The target is the transcription antitermination protein NusB from Thiobacillus denitrificans.

Target sequence: MAGSRKVAREFTLQGIYAWMIGGADVTLIAANLKEDEQFKRADEAYFRTLLYGVLKEEDMLSSRIAPLLDRAVAELSPIERSILLIGAYELLHCPDVPWRVAINESVELAKKFGGTDGHKYINGVLDKLAQDVRAVEIEHAKKRD

Starting minibinder sequence: MLTKNQLKIIRLVFRFLSDLVDENGEEVSDSEKEIFFKFAESGSEESFKEVEKLFKKHESKDLKEVRKLLQ

All structures and outcomes described here are computed from predicted models of the interface, not measured.

The first step, p.Leu2Met, leaves predicted binding about the same. In the binder's N-terminal loop, Leu2 rests against the target's Ala18 and Gly22, whereas methionine keeps Gly22 and trades Ala18 for Ile21. One hydrophobic contact appears to substitute for another. The starting design remains the template, meaning the best design so far, on which each new mutation is made.

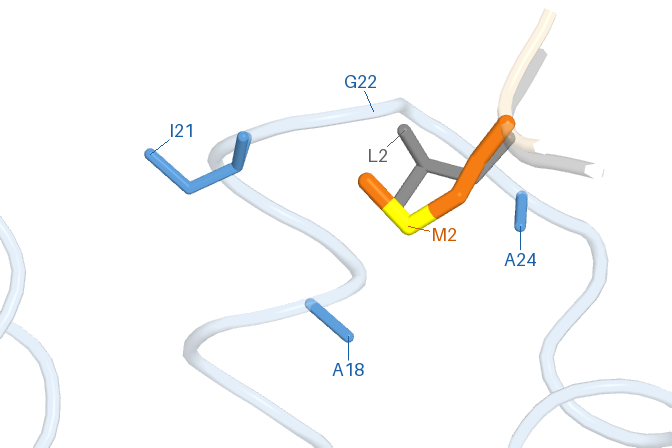
The p.Leu2Met site beside target Ala18, Ile21, Gly22 and Ala24, with the old side chain in gray, the new one in orange and target residues in blue. In every panel, a dashed line is a polar contact in that particular model; the text goes by what most predictions agree on, which may be fewer bonds.

With p.Phe14Asp, the design is expected to be a far weaker binder. Phe14 projects from the binder's first helix into a largely hydrophobic patch formed by the target's Leu13, Gln14, Tyr17, Ile79 and Phe113. The aspartate variant cannot be placed reliably on NusB, probably because a short, charged side chain neither fills this patch nor tolerates burial in it. Phenylalanine stays.

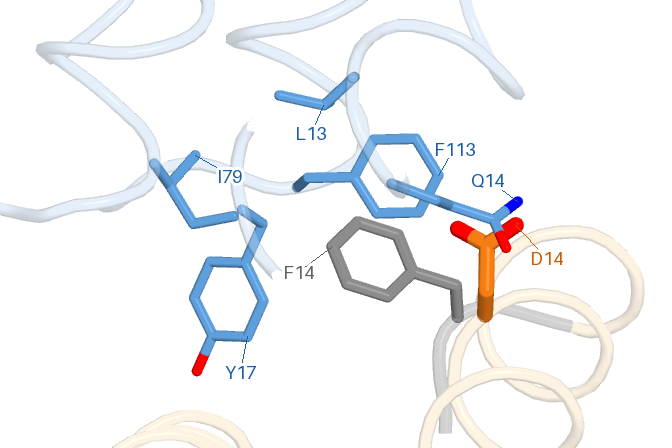
The p.Phe14Asp variant laid onto the template's pose, with target Leu13, Gln14, Tyr17, Ile79 and Phe113.

The mutation p.Asn24Gln, also in the first helix, is predicted to boost binding. Neither amide makes a lasting contact with the target. Elsewhere, the binder's Met1, Leu7 and Arg11 gain packing against the target's Gly23, Ala24 and Asn32, respectively, while Arg11 loses its salt bridge to target Asp36. These indirect shifts do not clearly explain the gain. The variant becomes the template.

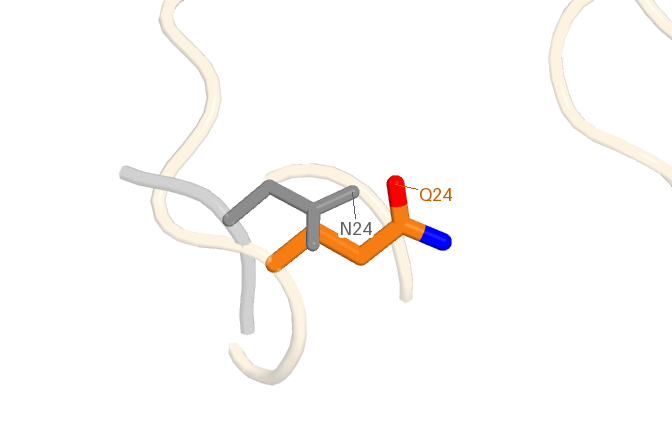
The p.Asn24Gln site, with no target residue near enough to be drawn.

Combining p.Lys8Leu, p.Arg11Trp and p.Leu17Phe in the first helix gives a design that ranks far lower, with no dependable binding mode. In the template, Lys8 only grazes target Asn32, and Leu17 lies against target Phe113. Binder Arg11 does more, hydrogen bonding to the target's Asn32, touching Leu33 and forming a salt bridge with Glu35. Tryptophan is unlikely to reproduce this polar network, but its effect cannot be separated from those of the other mutations. None is kept.

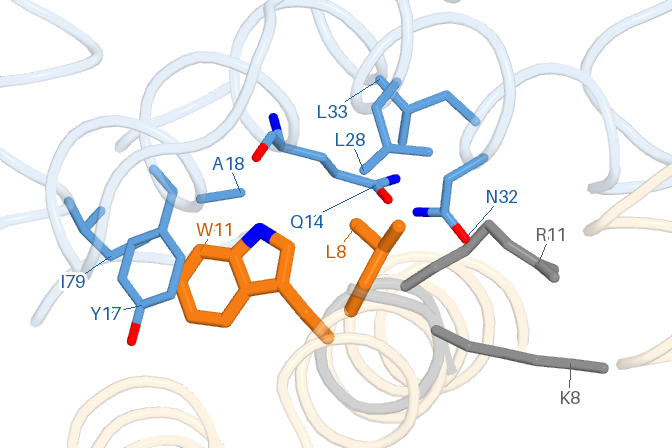
The p.Arg11Trp and p.Lys8Leu side chains laid onto the template's pose, near target residues including Leu28, Asn32 and Leu33.

Introducing p.Glu41Arg into the second helix leaves the ranking essentially unchanged. The glutamate sits against target Ile21, while the arginine only brushes Ile21 and Tyr17 of the target. Tolerance of a charge reversal suggests that charge here matters little in this template, which retains Glu41.

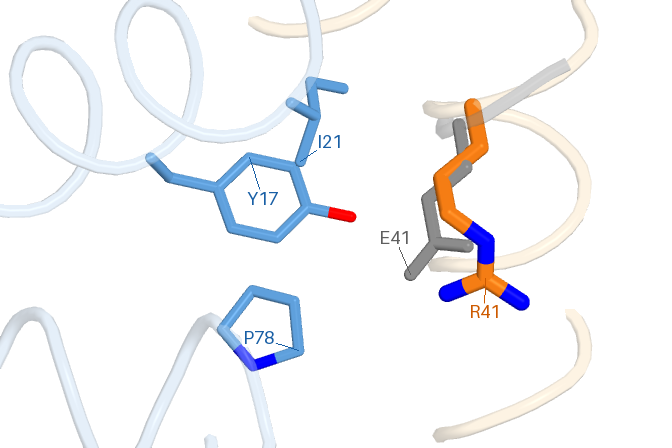
The p.Glu41Arg site with target Tyr17, Ile21 and Pro78.

The next step, p.Val21Tyr, is predicted to diminish binding. Val21, in the binder's first helix, contacts target Lys112. Tyrosine keeps that contact, reaches target Lys111 and hydrogen bonds to target Glu108. Binder Arg11 and Ser18 also gain polar interactions, but binder Met1, Leu2 and Leu7 lose contacts with the target loop at Gly23 and Ala24. Those distant losses may outweigh the gains, although the cause is uncertain. Valine is retained.

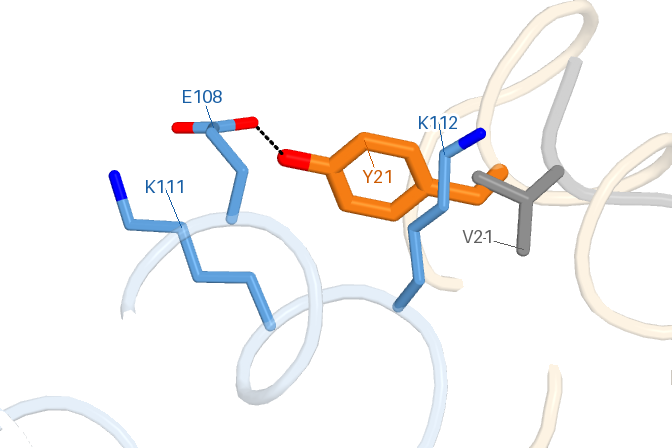
The p.Val21Tyr site with target Glu108, Lys111 and Lys112.

A design carrying p.Ala40Val is expected to be a stronger binder. At this second-helix position, both residues lie against target Tyr17, but valine offers the ring more nonpolar surface. Binder Glu41 now touches and hydrogen bonds to the same tyrosine, while binder Ile10 loses contact with it, and binder Ser18 gains a hydrogen bond to target Glu10. A closer fit between the second helix and Tyr17 plausibly accounts for the gain, and Val40 enters the template.

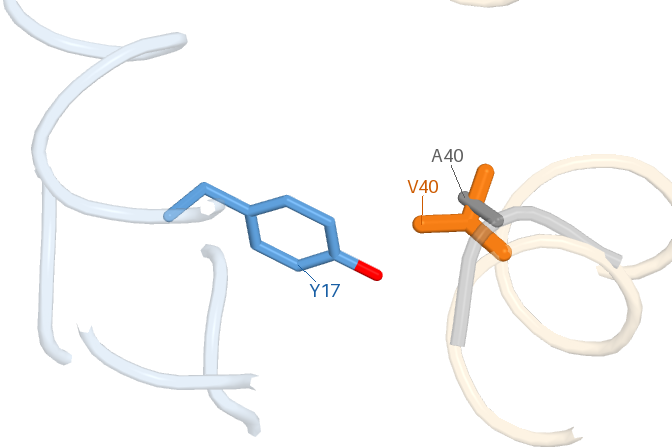
The p.Ala40Val site with target Tyr17.

In the third helix, p.Glu50Ser makes no appreciable difference to predicted binding. Neither residue engages the target consistently, which may be why removing the charge has so little effect. The template is unchanged.

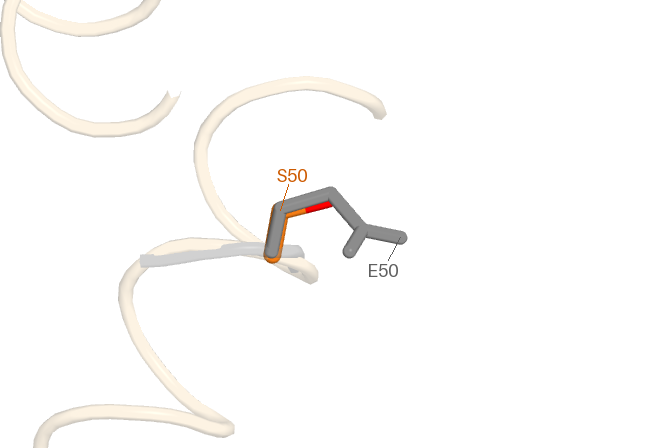
The p.Glu50Ser site, with no target residue close enough to show.

Together, p.Ser18Gln, p.Gly43Leu and p.Lys53Arg produce a design that ranks higher. In the first helix, Ser18 hydrogen bonds to the target's Glu10 and Lys112 and touches Phe113. The longer glutamine gives up the Lys112 bond, keeps the other interactions and adds packing against Glu10. Binder positions 43, in a loop, and 53, in the third helix, have no persistent target contact before or after. Gln18 is thus the only one of these changes at the interface, but this step does not isolate its contribution. All three join the template.

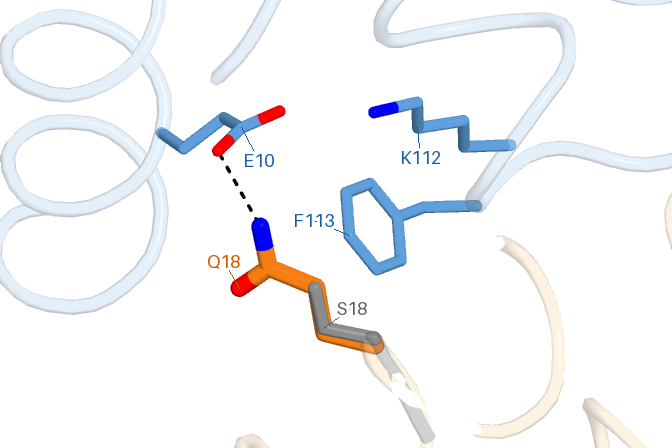
The p.Ser18Gln site with target Glu10, Lys112 and Phe113.

The mutation p.Leu7Met is predicted to diminish binding sharply. From the first helix, Leu7 nestles among the target's Ala24, Leu28, Ile29 and Asn32, and its backbone hydrogen bonds to Asn32. Methionine loses both the Ala24 contact and that bond, and binder Asp22 comes close to the like-charged target Glu10. Since both side chains are hydrophobic, the site may depend on leucine's branched shape. The template keeps Leu7.

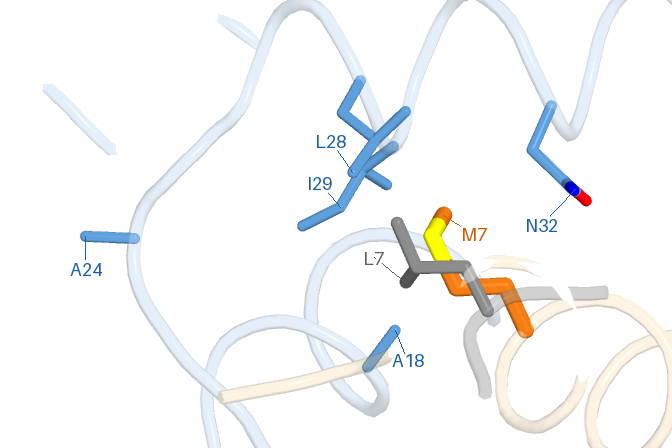
The p.Leu7Met site with target Ala18, Ala24, Leu28, Ile29 and Asn32.

With p.Lys33Glu in the second helix, the design ranks far lower. Lys33 hydrogen bonds to the backbone of the target's Lys111, Lys112 and Gly114, where a helix gives way to a loop. Glutamate only skims this region, and binder Phe14 loses its contact with target Leu13. The end of a helix exposes carbonyl oxygens, which probably welcome a positive hydrogen bond donor and repel a carboxylate. The mutation is discarded.

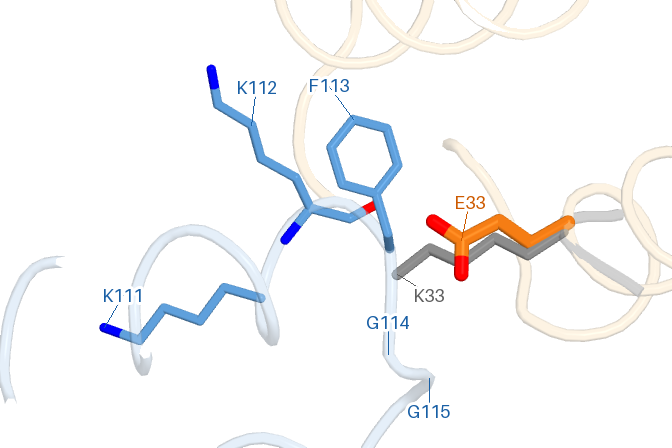
The p.Lys33Glu site with the target stretch from Lys111 to Gly115.

The combination of p.Arg11Met, p.Phe14Asp and p.Lys33Asp is expected to be a much weaker binder, and its position on NusB is unresolved. It removes the arginine that bonds to target Asn32, the ring that fills the hydrophobic patch and the lysine that bonds to the target backbone. Because p.Phe14Asp alone ranks far lower in an earlier template, it may suffice to explain the result, leaving the cost of the other two unknown. The template stands.

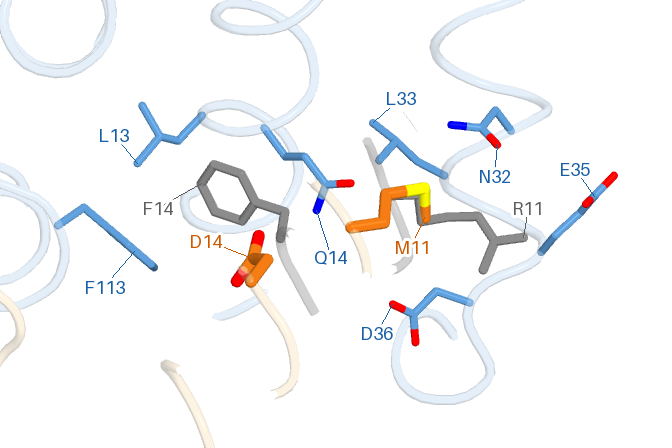
The p.Arg11Met and p.Phe14Asp side chains laid onto the template's pose, near target residues including Leu13, Asn32, Asp36 and Phe113.

On its own, p.Arg11Tyr is predicted to diminish binding greatly. Binder Arg11 hydrogen bonds to both the backbone and the side chain of target Asn32 and extends along the target's Leu33, Glu35 and Asp36. Tyrosine retains only a contact with Asp36. This acidic stretch appears to suit a long, flexible cation with several donor groups far better than a rigid ring, so Arg11 remains.

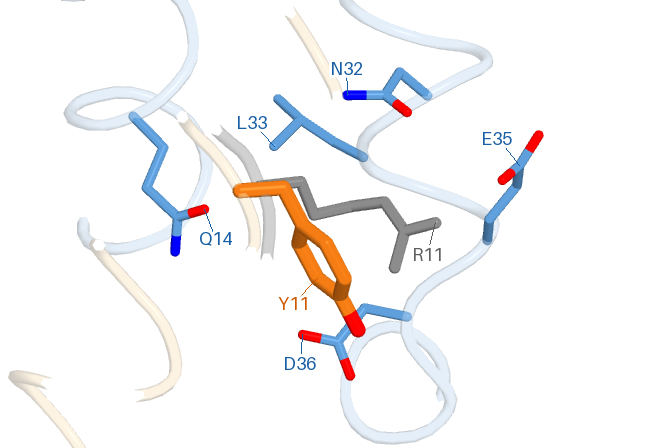
The p.Arg11Tyr site with target Gln14, Asn32, Leu33, Glu35 and Asp36.

A step joining p.Leu7Asp, p.Ile10Ala and p.Asp22Gly ranks far lower and yields no trustworthy model of the complex. In the template's first helix, Leu7 occupies the nonpolar site around target Leu28 and Ile29, Ile10 lightly meets target Ala18 and Ile21, and Asp22 forms a salt bridge with target Lys112. A charge in the leucine site, the missing salt bridge and a helix loosened by glycine could each contribute. None is carried forward.

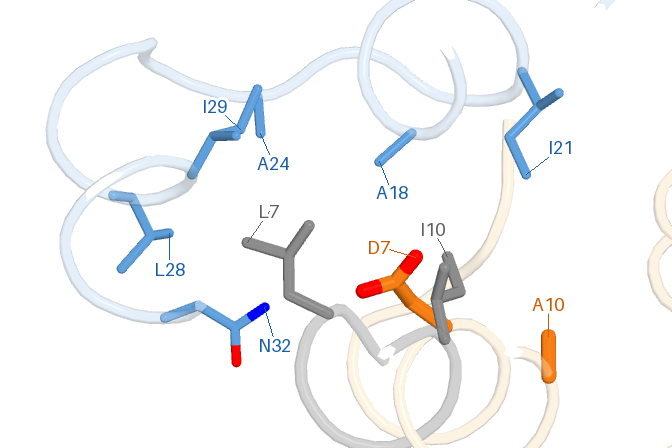
The p.Leu7Asp and p.Ile10Ala side chains laid onto the template's pose, near target residues including Ala18, Ile21, Leu28 and Ile29.

Applying p.Arg11His, p.Leu17Gly and p.Asp30Ser is expected to give a far weaker binder, again without a reliable placement. Histidine is probably too short to reproduce the bonds to target Asn32, and glycine has no side chain to lay against target Phe113. Serine may not replace Asp30 of the binder's second helix, which contacts target Gly115 and hydrogen bonds to the backbone and side chain of target Thr116. The individual effects are unresolved, and the template is retained.

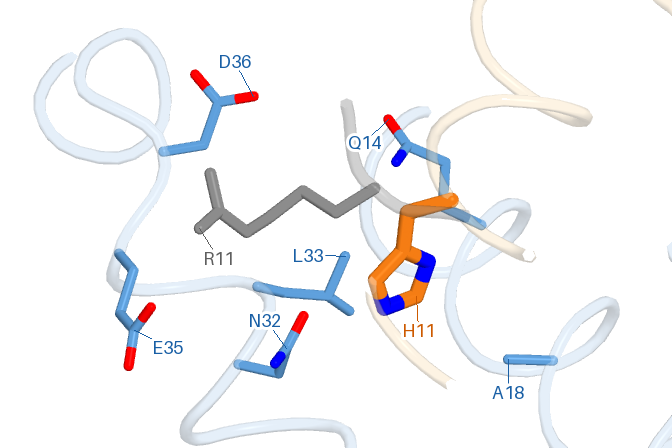
The p.Arg11His site with target residues including Asn32, Leu33, Glu35 and Asp36.

The first-helix mutations p.Arg15Lys, p.Gln18Ser and p.Asp22Glu are together predicted to diminish binding. Binder Arg15 forms a salt bridge with target Asp36 and touches target Gln38, whereas lysine scarcely reaches Asp36. Serine at position 18 keeps target Phe113 but exchanges the interactions with target Glu10 for a hydrogen bond to target Lys112. Binder Glu22 preserves the salt bridge to Lys112, while binder Phe14 loses target Leu13. Reduced engagement of the two target acids is a plausible cause, although no single mutation can be blamed, and none is adopted.

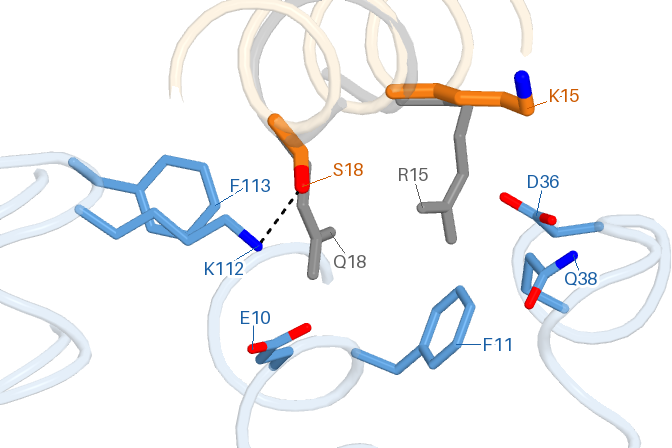
The p.Gln18Ser and p.Arg15Lys sites with target residues including Glu10, Asp36, Gln38 and Lys112.

The best design overall carries p.Ser18Gln, p.Asn24Gln, p.Ala40Val, p.Gly43Leu and p.Lys53Arg. It ranks far higher than the starting design, and its interface is predicted with confidence.

Final sequence: MLTKNQLKIIRLVFRFLQDLVDEQGEEVSDSEKEIFFKFVESLSEESFKEVERLFKKHESKDLKEVRKLLQ

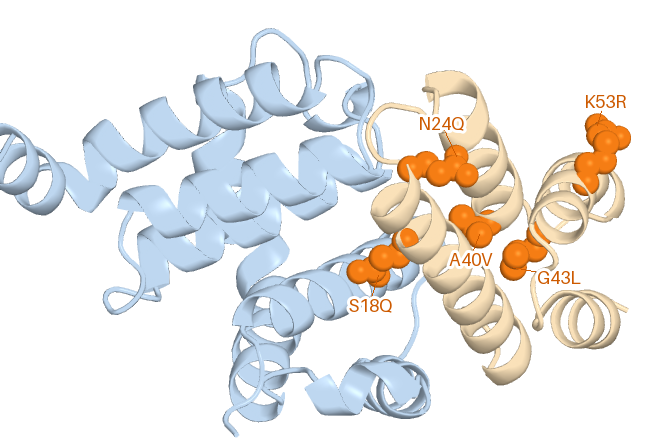
The whole final complex, with the target in pale blue, the binder in pale orange and side chains that differ from the start as orange spheres.

Against NusB, the predictions favor well-fitted hydrophobic anchors flanked by specific polar contacts. The binder's Phe14 supplies an aromatic ring for the patch around target Tyr17, Ile79 and Phe113, and its Leu7 supplies a branched side chain beside target Leu28 and Ile29. Two positive donors complete this core: binder Arg11 for target Asn32 and its acidic neighbors, and binder Lys33 for the target backbone at Lys111, Lys112 and Gly114. Valine is favored over alanine at binder position 40, against target Tyr17. Binder Arg15 and Gln18 appear to suit target Asp36 and Glu10, though that evidence comes only from combined mutations, and binder Gln24 is favored without an evident contact. Binder positions 2, 41 and 50 tolerate the substitutions tried. The predictions argue against acidic residues in the hydrophobic sites or at position 33, aromatic rings at position 11, tyrosine at position 21, and even the seemingly conservative methionine at position 7.